Substitutions in a minibinder against a tRNA adenosine deaminase-associated protein

The target is a tRNA adenosine deaminase-associated protein from Actinomycetota.

Target sequence: MSVDFGLIAWHEDGRWDAAQILTTRDIGAVMDSLKAQQTNGGAIALIAIEDEFVIIARSLGGSMQMMISDVTYAIDYEVAADLVEVLDLEFPEEDDESQPGGDLDLLNDLGVSEMELLSILDDTELYPDEQLEAIANRLGFGEQFNQVIESN

Starting binder sequence: SSIRVRPDRIAIDGAALAARYGAPNLDPEELKRFLASFARRFQRLLRPRLGRPRGVKPGDLSVRVVELPDGRFELDIRFNPRKISAEAILRNL

Predicted structure:
């Protein structure tokens, strides 16, 4: 029994707020939720699919950026396959090695470089949701992240 | 036998594994693709089953395909023996 985790965070008036996302397997719904936040600071979605992989998406100024921690999950997970298609990435072959895909620098201007992001996502001592907590801490909304976990 | 067991790893001959699952006599490219698919599905099967109350962490169990110098392929299963036994893994073959 594997459980997904989904969270959307937004920044407005010098503060972060966050709320749970329940439709973690529908990329269109995730994108709609990001667009609906309508803030000048944009919004970030942090999604863990089971204990297997991570999706991060960001909306800022009408622009949408998205990434997946391992594109080879497109072979077995419909949500990952949908994301690969939306990002116009080459569909993985059965014997391709694990590798991230998409807009890997999507958090760079918020102080989390591509290198730092991938270092967190490569930490095999962390479950995917713990990797997301580490990312939320680096972005400055770790407290709000934990409040969502504790409230739900 | 085609399976070699150590306290923290299991190596399974790739051709033997494929034959066990109804795919004998694959050429090397076909065998590599079969084993890659099997490795992903088997890891996905094992991780939630072997942890309590949650599946094991990525670092506690991995299933990979390894090419040997002589061109043969093996399924290489590495695991944390303090949490997982070889018997528990093999029971799921």

All structures described here are computed models of the binder with its target, and the outcomes drawn from them are predictions, not measurements.

(1) The first mutant carries D27->R, at a binder loop position that has no stable contact with the target. Predicted affinity is essentially unchanged, and the starting design remains the running best. The arginine finds no partner either, which probably explains why reversing the charge matters so little.

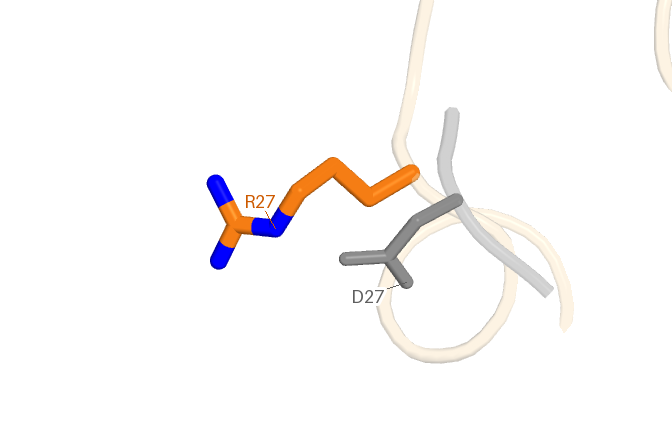
D27->R, with the old side chain in gray and the new one in orange; target residues, blue in other close-ups, are too distant to be drawn. Dashes in these pictures mark polar contacts in a single prediction; the text follows the consensus of the predictions, so the two can differ.

(2) A36->Y enlarges a residue in the binder's second helix that rests against target D95. Predicted binding stays about level, and alanine is kept. The tyrosine reaches target E94 as well as D95, and binder R44 gains a salt bridge to target E50, but these additions bring no evident benefit.

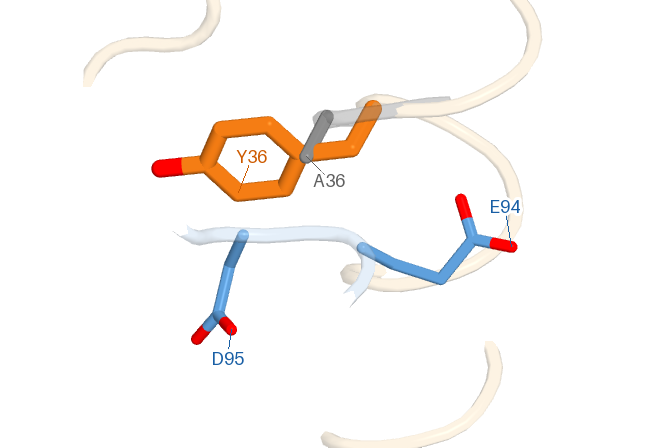
A36->Y beside target E94 and D95.

(3) S37->Y/R40->Y/R47->K alters the same helix. Binder S37 only grazes target E94, whereas R40 lies against target I75, forms salt bridges with D76 and E94, and hydrogen-bonds to the E94 backbone. Binder R47 pairs with target E52. The predicted effect is strongly negative, and the mutant cannot be placed reliably on the target. Losing the R40 salt bridges is a plausible cause, although the substitutions are not tested separately.

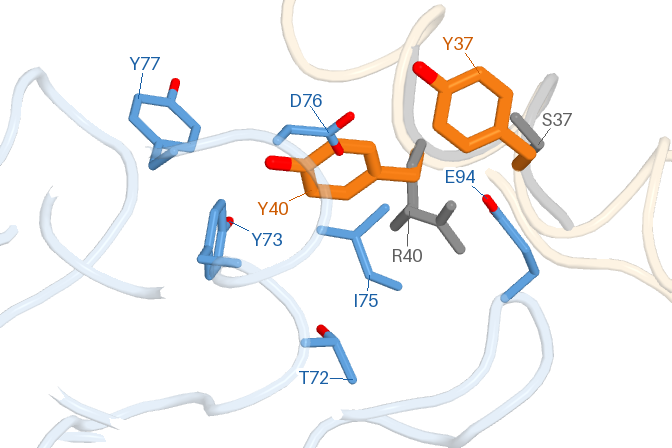
S37->Y and R40->Y, overlaid on the earlier design's pose, with target T72, Y73, I75, D76, Y77 and E94.

(4) K32->R exchanges one basic side chain for another at a second-helix position in marginal contact with target D95. The predicted effect is neutral, so lysine stays. The arginine makes no lasting contact, suggesting that its larger charged group has little to offer here.

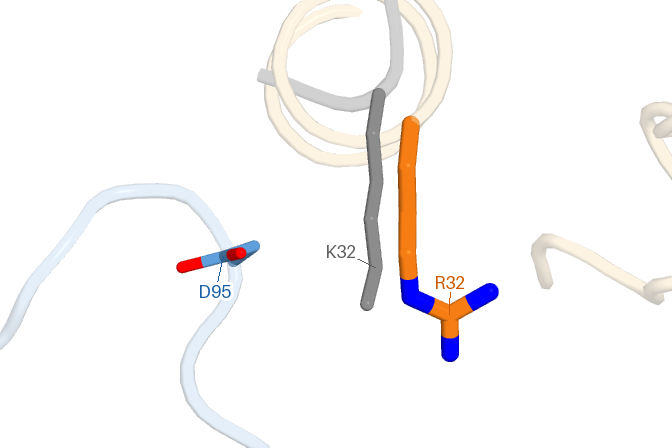
K32->R with target D95.

(5) S37->A removes the hydroxyl from the binder serine that grazes target E94. Predicted affinity hardly moves, and the substitution is not adopted. Alanine makes the same faint contact, so the hydroxyl appears dispensable.

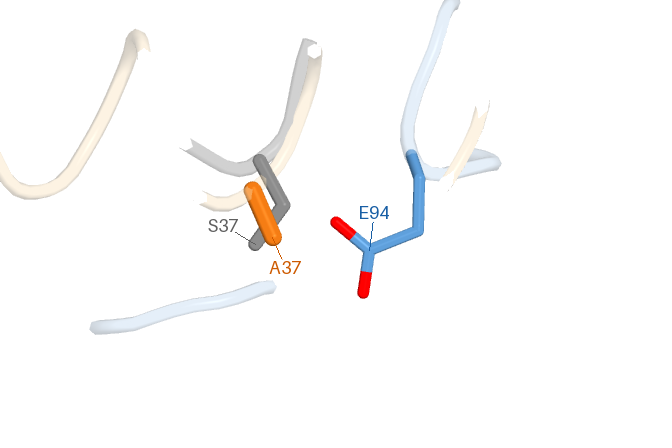
S37->A with target E94.

(6) R44->V/R47->Y/R54->K replaces three binder arginines. In the helix, R44 leans on target D76 and Y77, and R47 pairs with target E52. In the following loop, R54 forms salt bridges with target D51 and D129 and lies against Y127. This mutant is a far poorer predicted binder than the running best, and its model gives no dependable binding arrangement. Removing positive charge opposite an acidic surface may be responsible, but no single substitution can be blamed.

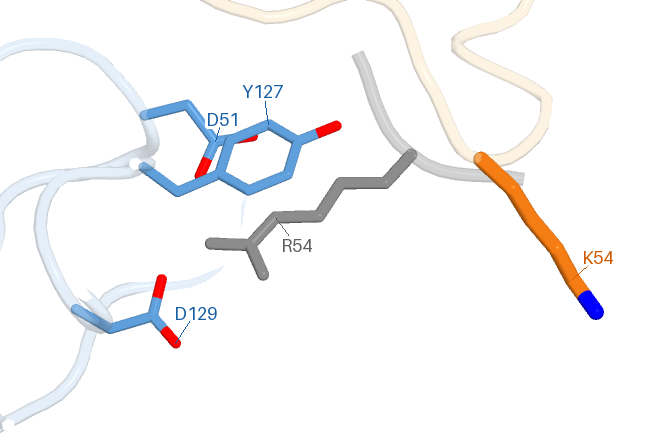
R54->K, overlaid on the earlier design's pose, with target D51, Y127 and D129.

(7) R33->W/G55->I/V56->F spans the binder's helix and loop. R33 skims target E93, E94 and D95, the G55 backbone hydrogen-bonds to target Y127, and V56 lightly touches that same tyrosine. Predicted binding is much weaker. The binder's placement is too uncertain to assign new contacts. Bulky hydrophobic groups may suit this charged surface poorly, or the loop may need the flexibility of glycine; the combined mutant cannot distinguish these explanations.

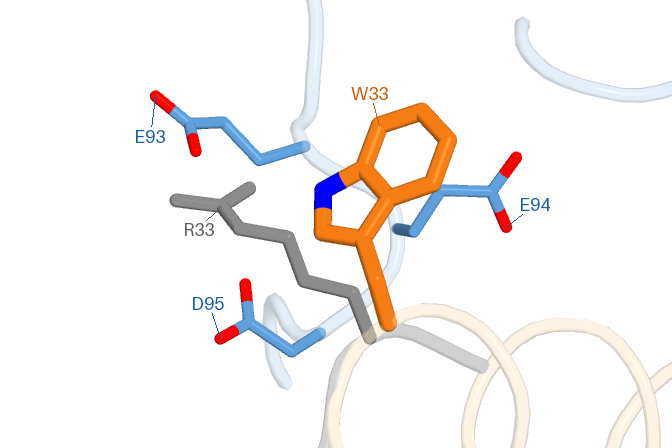
R33->W with target E93, E94 and D95.

(8) G59->F adds an aromatic side chain where the binder loop makes a backbone-to-backbone hydrogen bond with target T124. Predicted affinity is far lower, and no well-defined complex emerges. Glycine probably permits a close approach or a backbone conformation that phenylalanine cannot reproduce.

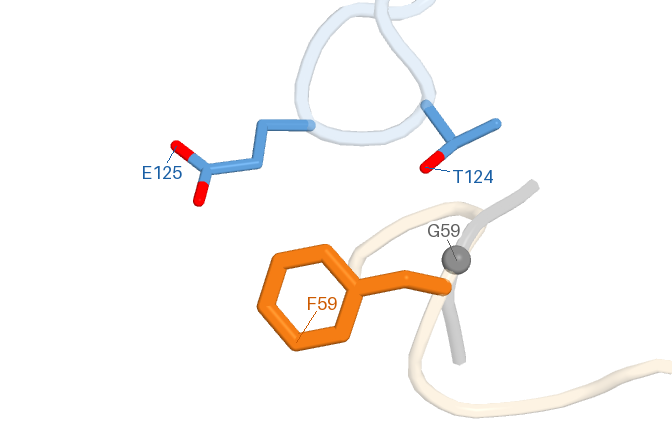
G59->F with target T124 and E125.

(9) N92->Q lengthens an amide side chain in the binder's third helix that has no persistent target contact. There is no appreciable change in predicted binding, and asparagine is retained. Glutamine also stays out of the interface. Elsewhere, binder D60 comes near the like-charged target E125, without apparent cost.

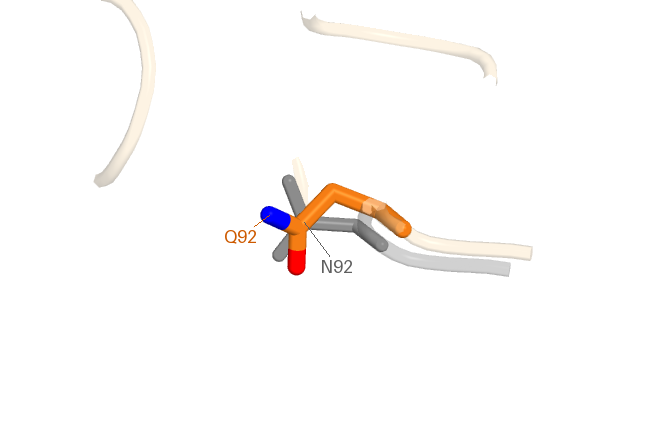
N92->Q, with no target residue near enough to be drawn.

(10) K57->E reverses the charge of a binder loop residue that hydrogen-bonds to the backbone of target E125 and rests against E125 and Y127. The predicted effect is negative, leaving the starting design as the running best. The glutamate still touches E125 but lacks the hydrogen bond, and repulsion between the acids is a likely penalty. Other binder contacts shift too: R54 lets go of target D51, Y127 and D129, R52 takes up D51 and Y127, and R33 settles against target E94.

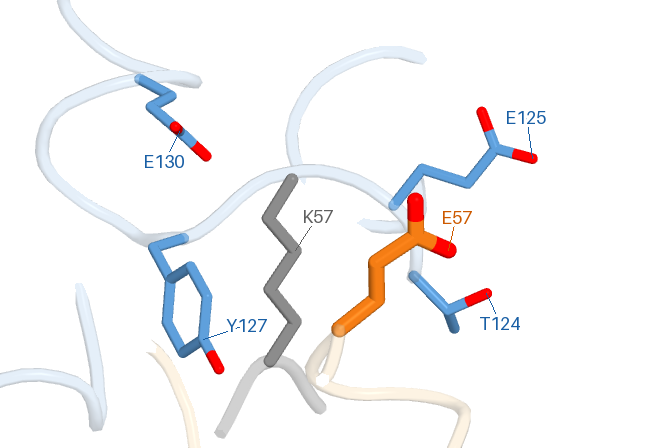
K57->E with target T124, E125, Y127 and E130.

(11) P58->F replaces the binder loop proline that sits against target T124. The result is a much poorer predicted binder, with no trustworthy position on the target. Proline restricts the backbone and may hold the neighboring G59 in place for its hydrogen bond, while phenylalanine may also be too large for the site.

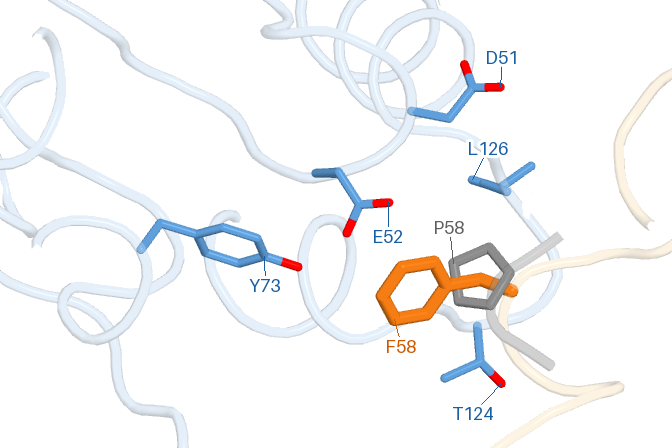
P58->F with target D51, E52, Y73, T124 and L126.

(12) P7->A/R33->K/L68->Q combines changes in separate parts of the binder. P7, in a loop, and L68, in the third strand, have no stable target contacts, while R33 only skims target E93, E94 and D95. Predicted affinity is higher, and this mutant becomes the running best with all three substitutions. K33 forms a salt bridge with E93 and lies against E94, whereas A7 and Q68 remain outside the interface. The contacts suggest a better fit of lysine to this acidic loop, but its contribution is not isolated from the other two.

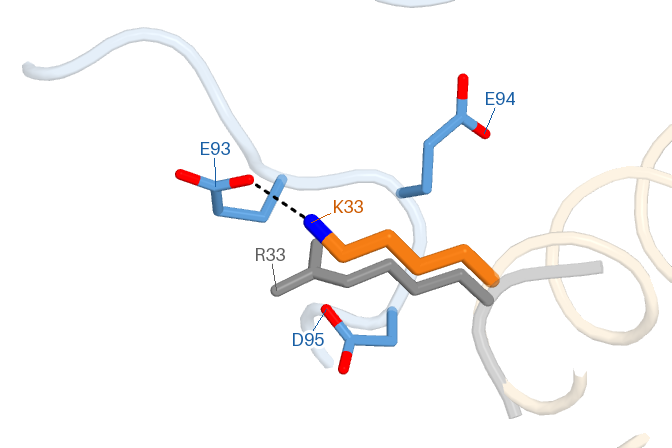
R33->K with target E93, E94 and D95.

(13) K57->H, made in the new running best, revisits the binder lysine that touches target E125 and Y127 and hydrogen-bonds to the E125 backbone. Predicted binding is weaker, and lysine is kept. Histidine preserves those interactions and also reaches target L126, so the contacts do not explain the decline. Because histidine is mostly uncharged at neutral pH, loss of positive charge could account for both this result and that of K57->E.

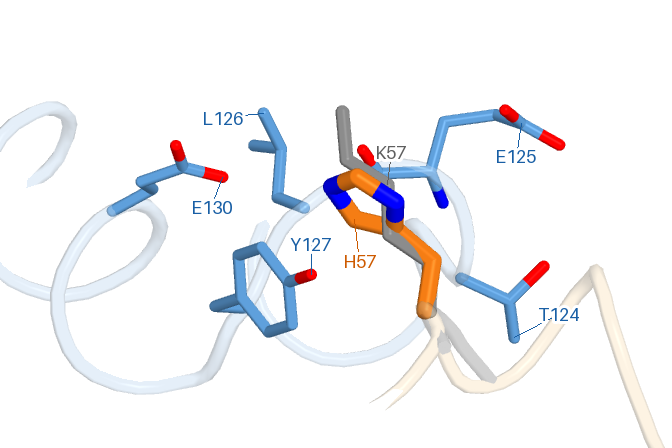
K57->H with target T124, E125, L126, Y127 and E130.

(14) V56->Y puts an aromatic ring at the binder loop position that lightly touches target Y127. Predicted affinity is lower than for the running best. The new tyrosine has no firmer hold on Y127 than valine does. The contacts offer no clear reason, although the loop may favor the compact, branched shape of valine.

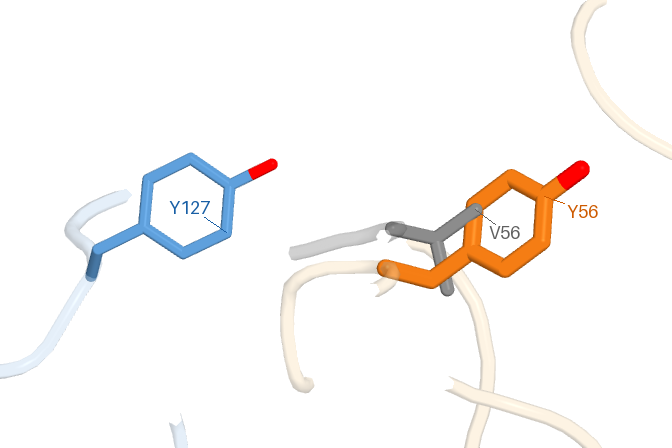
V56->Y with target Y127.

(15) The next mutant is K32->N/K33->H/V56->S. In the running best, binder K32 lies against target D95 and forms a salt bridge with it, K33 pairs with target E93 and touches E94, and V56 grazes target Y127. The predicted effect is large and negative. N32 holds D95 by a hydrogen bond alone, H33 only brushes E94 and D95, and S56 remains marginal, while binder A36 gains contact with E94. The lost salt bridges are a likely cause, though the serine may contribute.

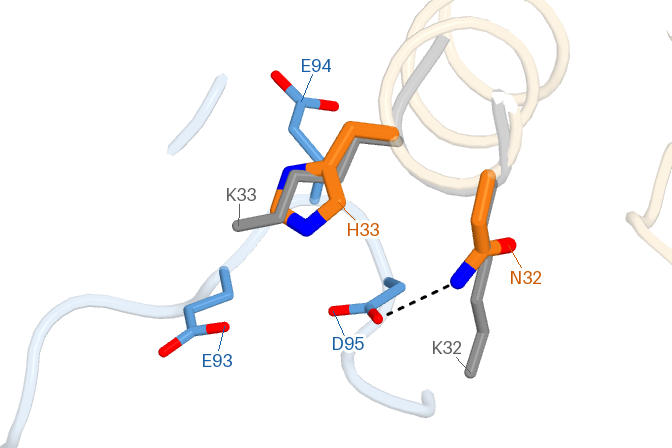
K32->N and K33->H with target E93, E94 and D95.

(16) R40->A/R54->A/G59->E involves both contacting segments of the binder. R40 engages target I75, D76 and E94, R54 engages target D51, Y127 and D129, and G59 bonds to the backbone of target T124. Predicted binding is far weaker, with no reliable model of the complex, and the running best stands. The alanines cannot form salt bridges, and glutamate adds bulk and negative charge near an acidic surface; any of these could contribute.

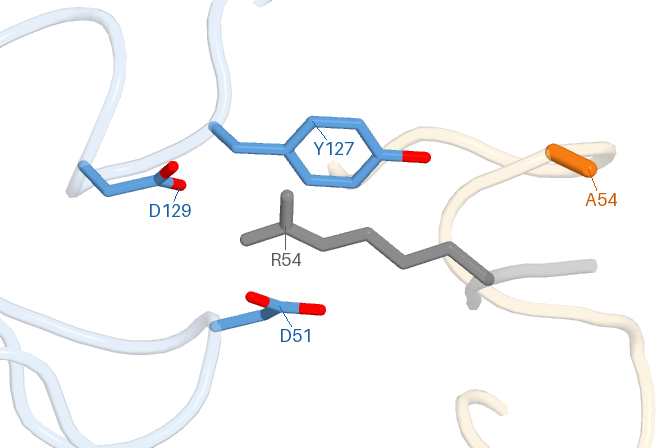
R54->A, overlaid on the earlier design's pose, with target D51, Y127 and D129.

(17) Q43->R changes a residue in the binder's second helix that has no consistent contact with the target. The mutant is a better predicted binder and becomes the running best. R43 forms a salt bridge with target E52 and a hydrogen bond to Y73, so the reach and charge of arginine probably underlie the gain. Binder K33 adds contact with target D95, and binder R47 bonds to the backbone of target D51. In the loop, binder R52 pairs with D51 as R54 releases target D51, Y127 and D129. A similar exchange accompanies K57->E, so it does not by itself signal improvement.

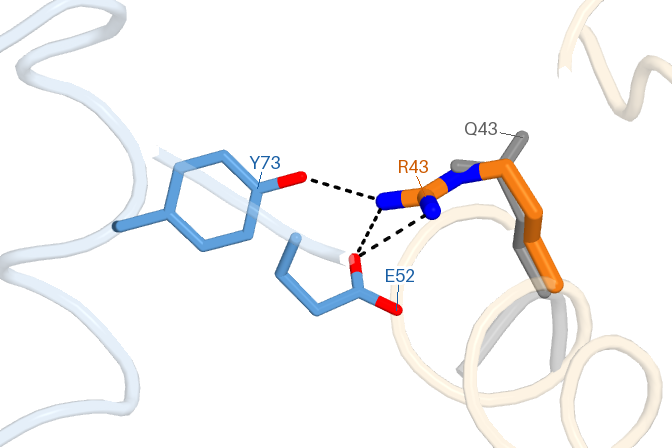
Q43->R with target E52 and Y73.

The best design overall carries P7->A/R33->K/Q43->R/L68->Q. Its predicted binding is much stronger than that of the starting design, and its interface is modeled with confidence.

Final binder sequence: SSIRVRADRIAIDGAALAARYGAPNLDPEELKKFLASFARRFRRLLRPRLGRPRGVKPGDLSVRVVEQPDGRFELDIRFNPRKISAEAILRNL

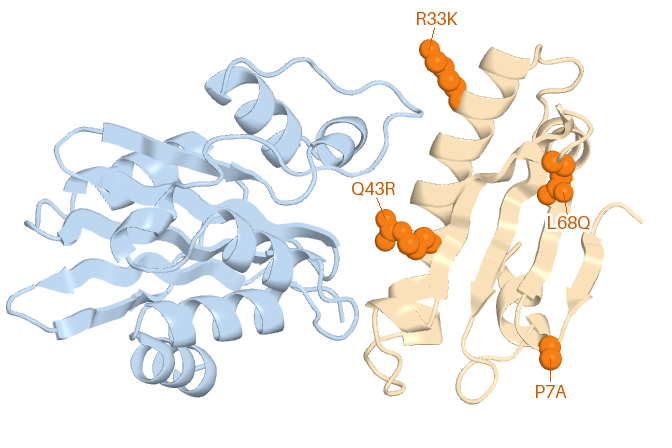
The final complex, with the target in pale blue, the binder in pale orange and the side chains that differ from the start as orange spheres.

Against this acidic surface, the predictions favor a binder helix lined with long, positively charged side chains. Lysine at binder position 33 pairs with target E93, arginine at 40 with D76 and E94, and arginines at 43 and 47 with E52, while arginine at 44 rests against E52 and Y77. Small residues suffice at binder positions 36 and 37.

In the following loop, the predictions favor an arginine within reach of target D51 and D129, supplied by binder R52 in the final design, and compact residues along target T124 to Y127. The backbone of binder V56 hydrogen-bonds to target Y127, binder P58 fits against target T124, L126 and Y127, and binder G59 bonds to the T124 backbone. Lysine is preferred to glutamate or histidine at binder position 57, although it is not among the final contacts. The predictions argue against aromatic side chains at binder positions 56, 58 and 59 and, on the evidence of combined substitutions, against removing the basic residues that form salt bridges with the target.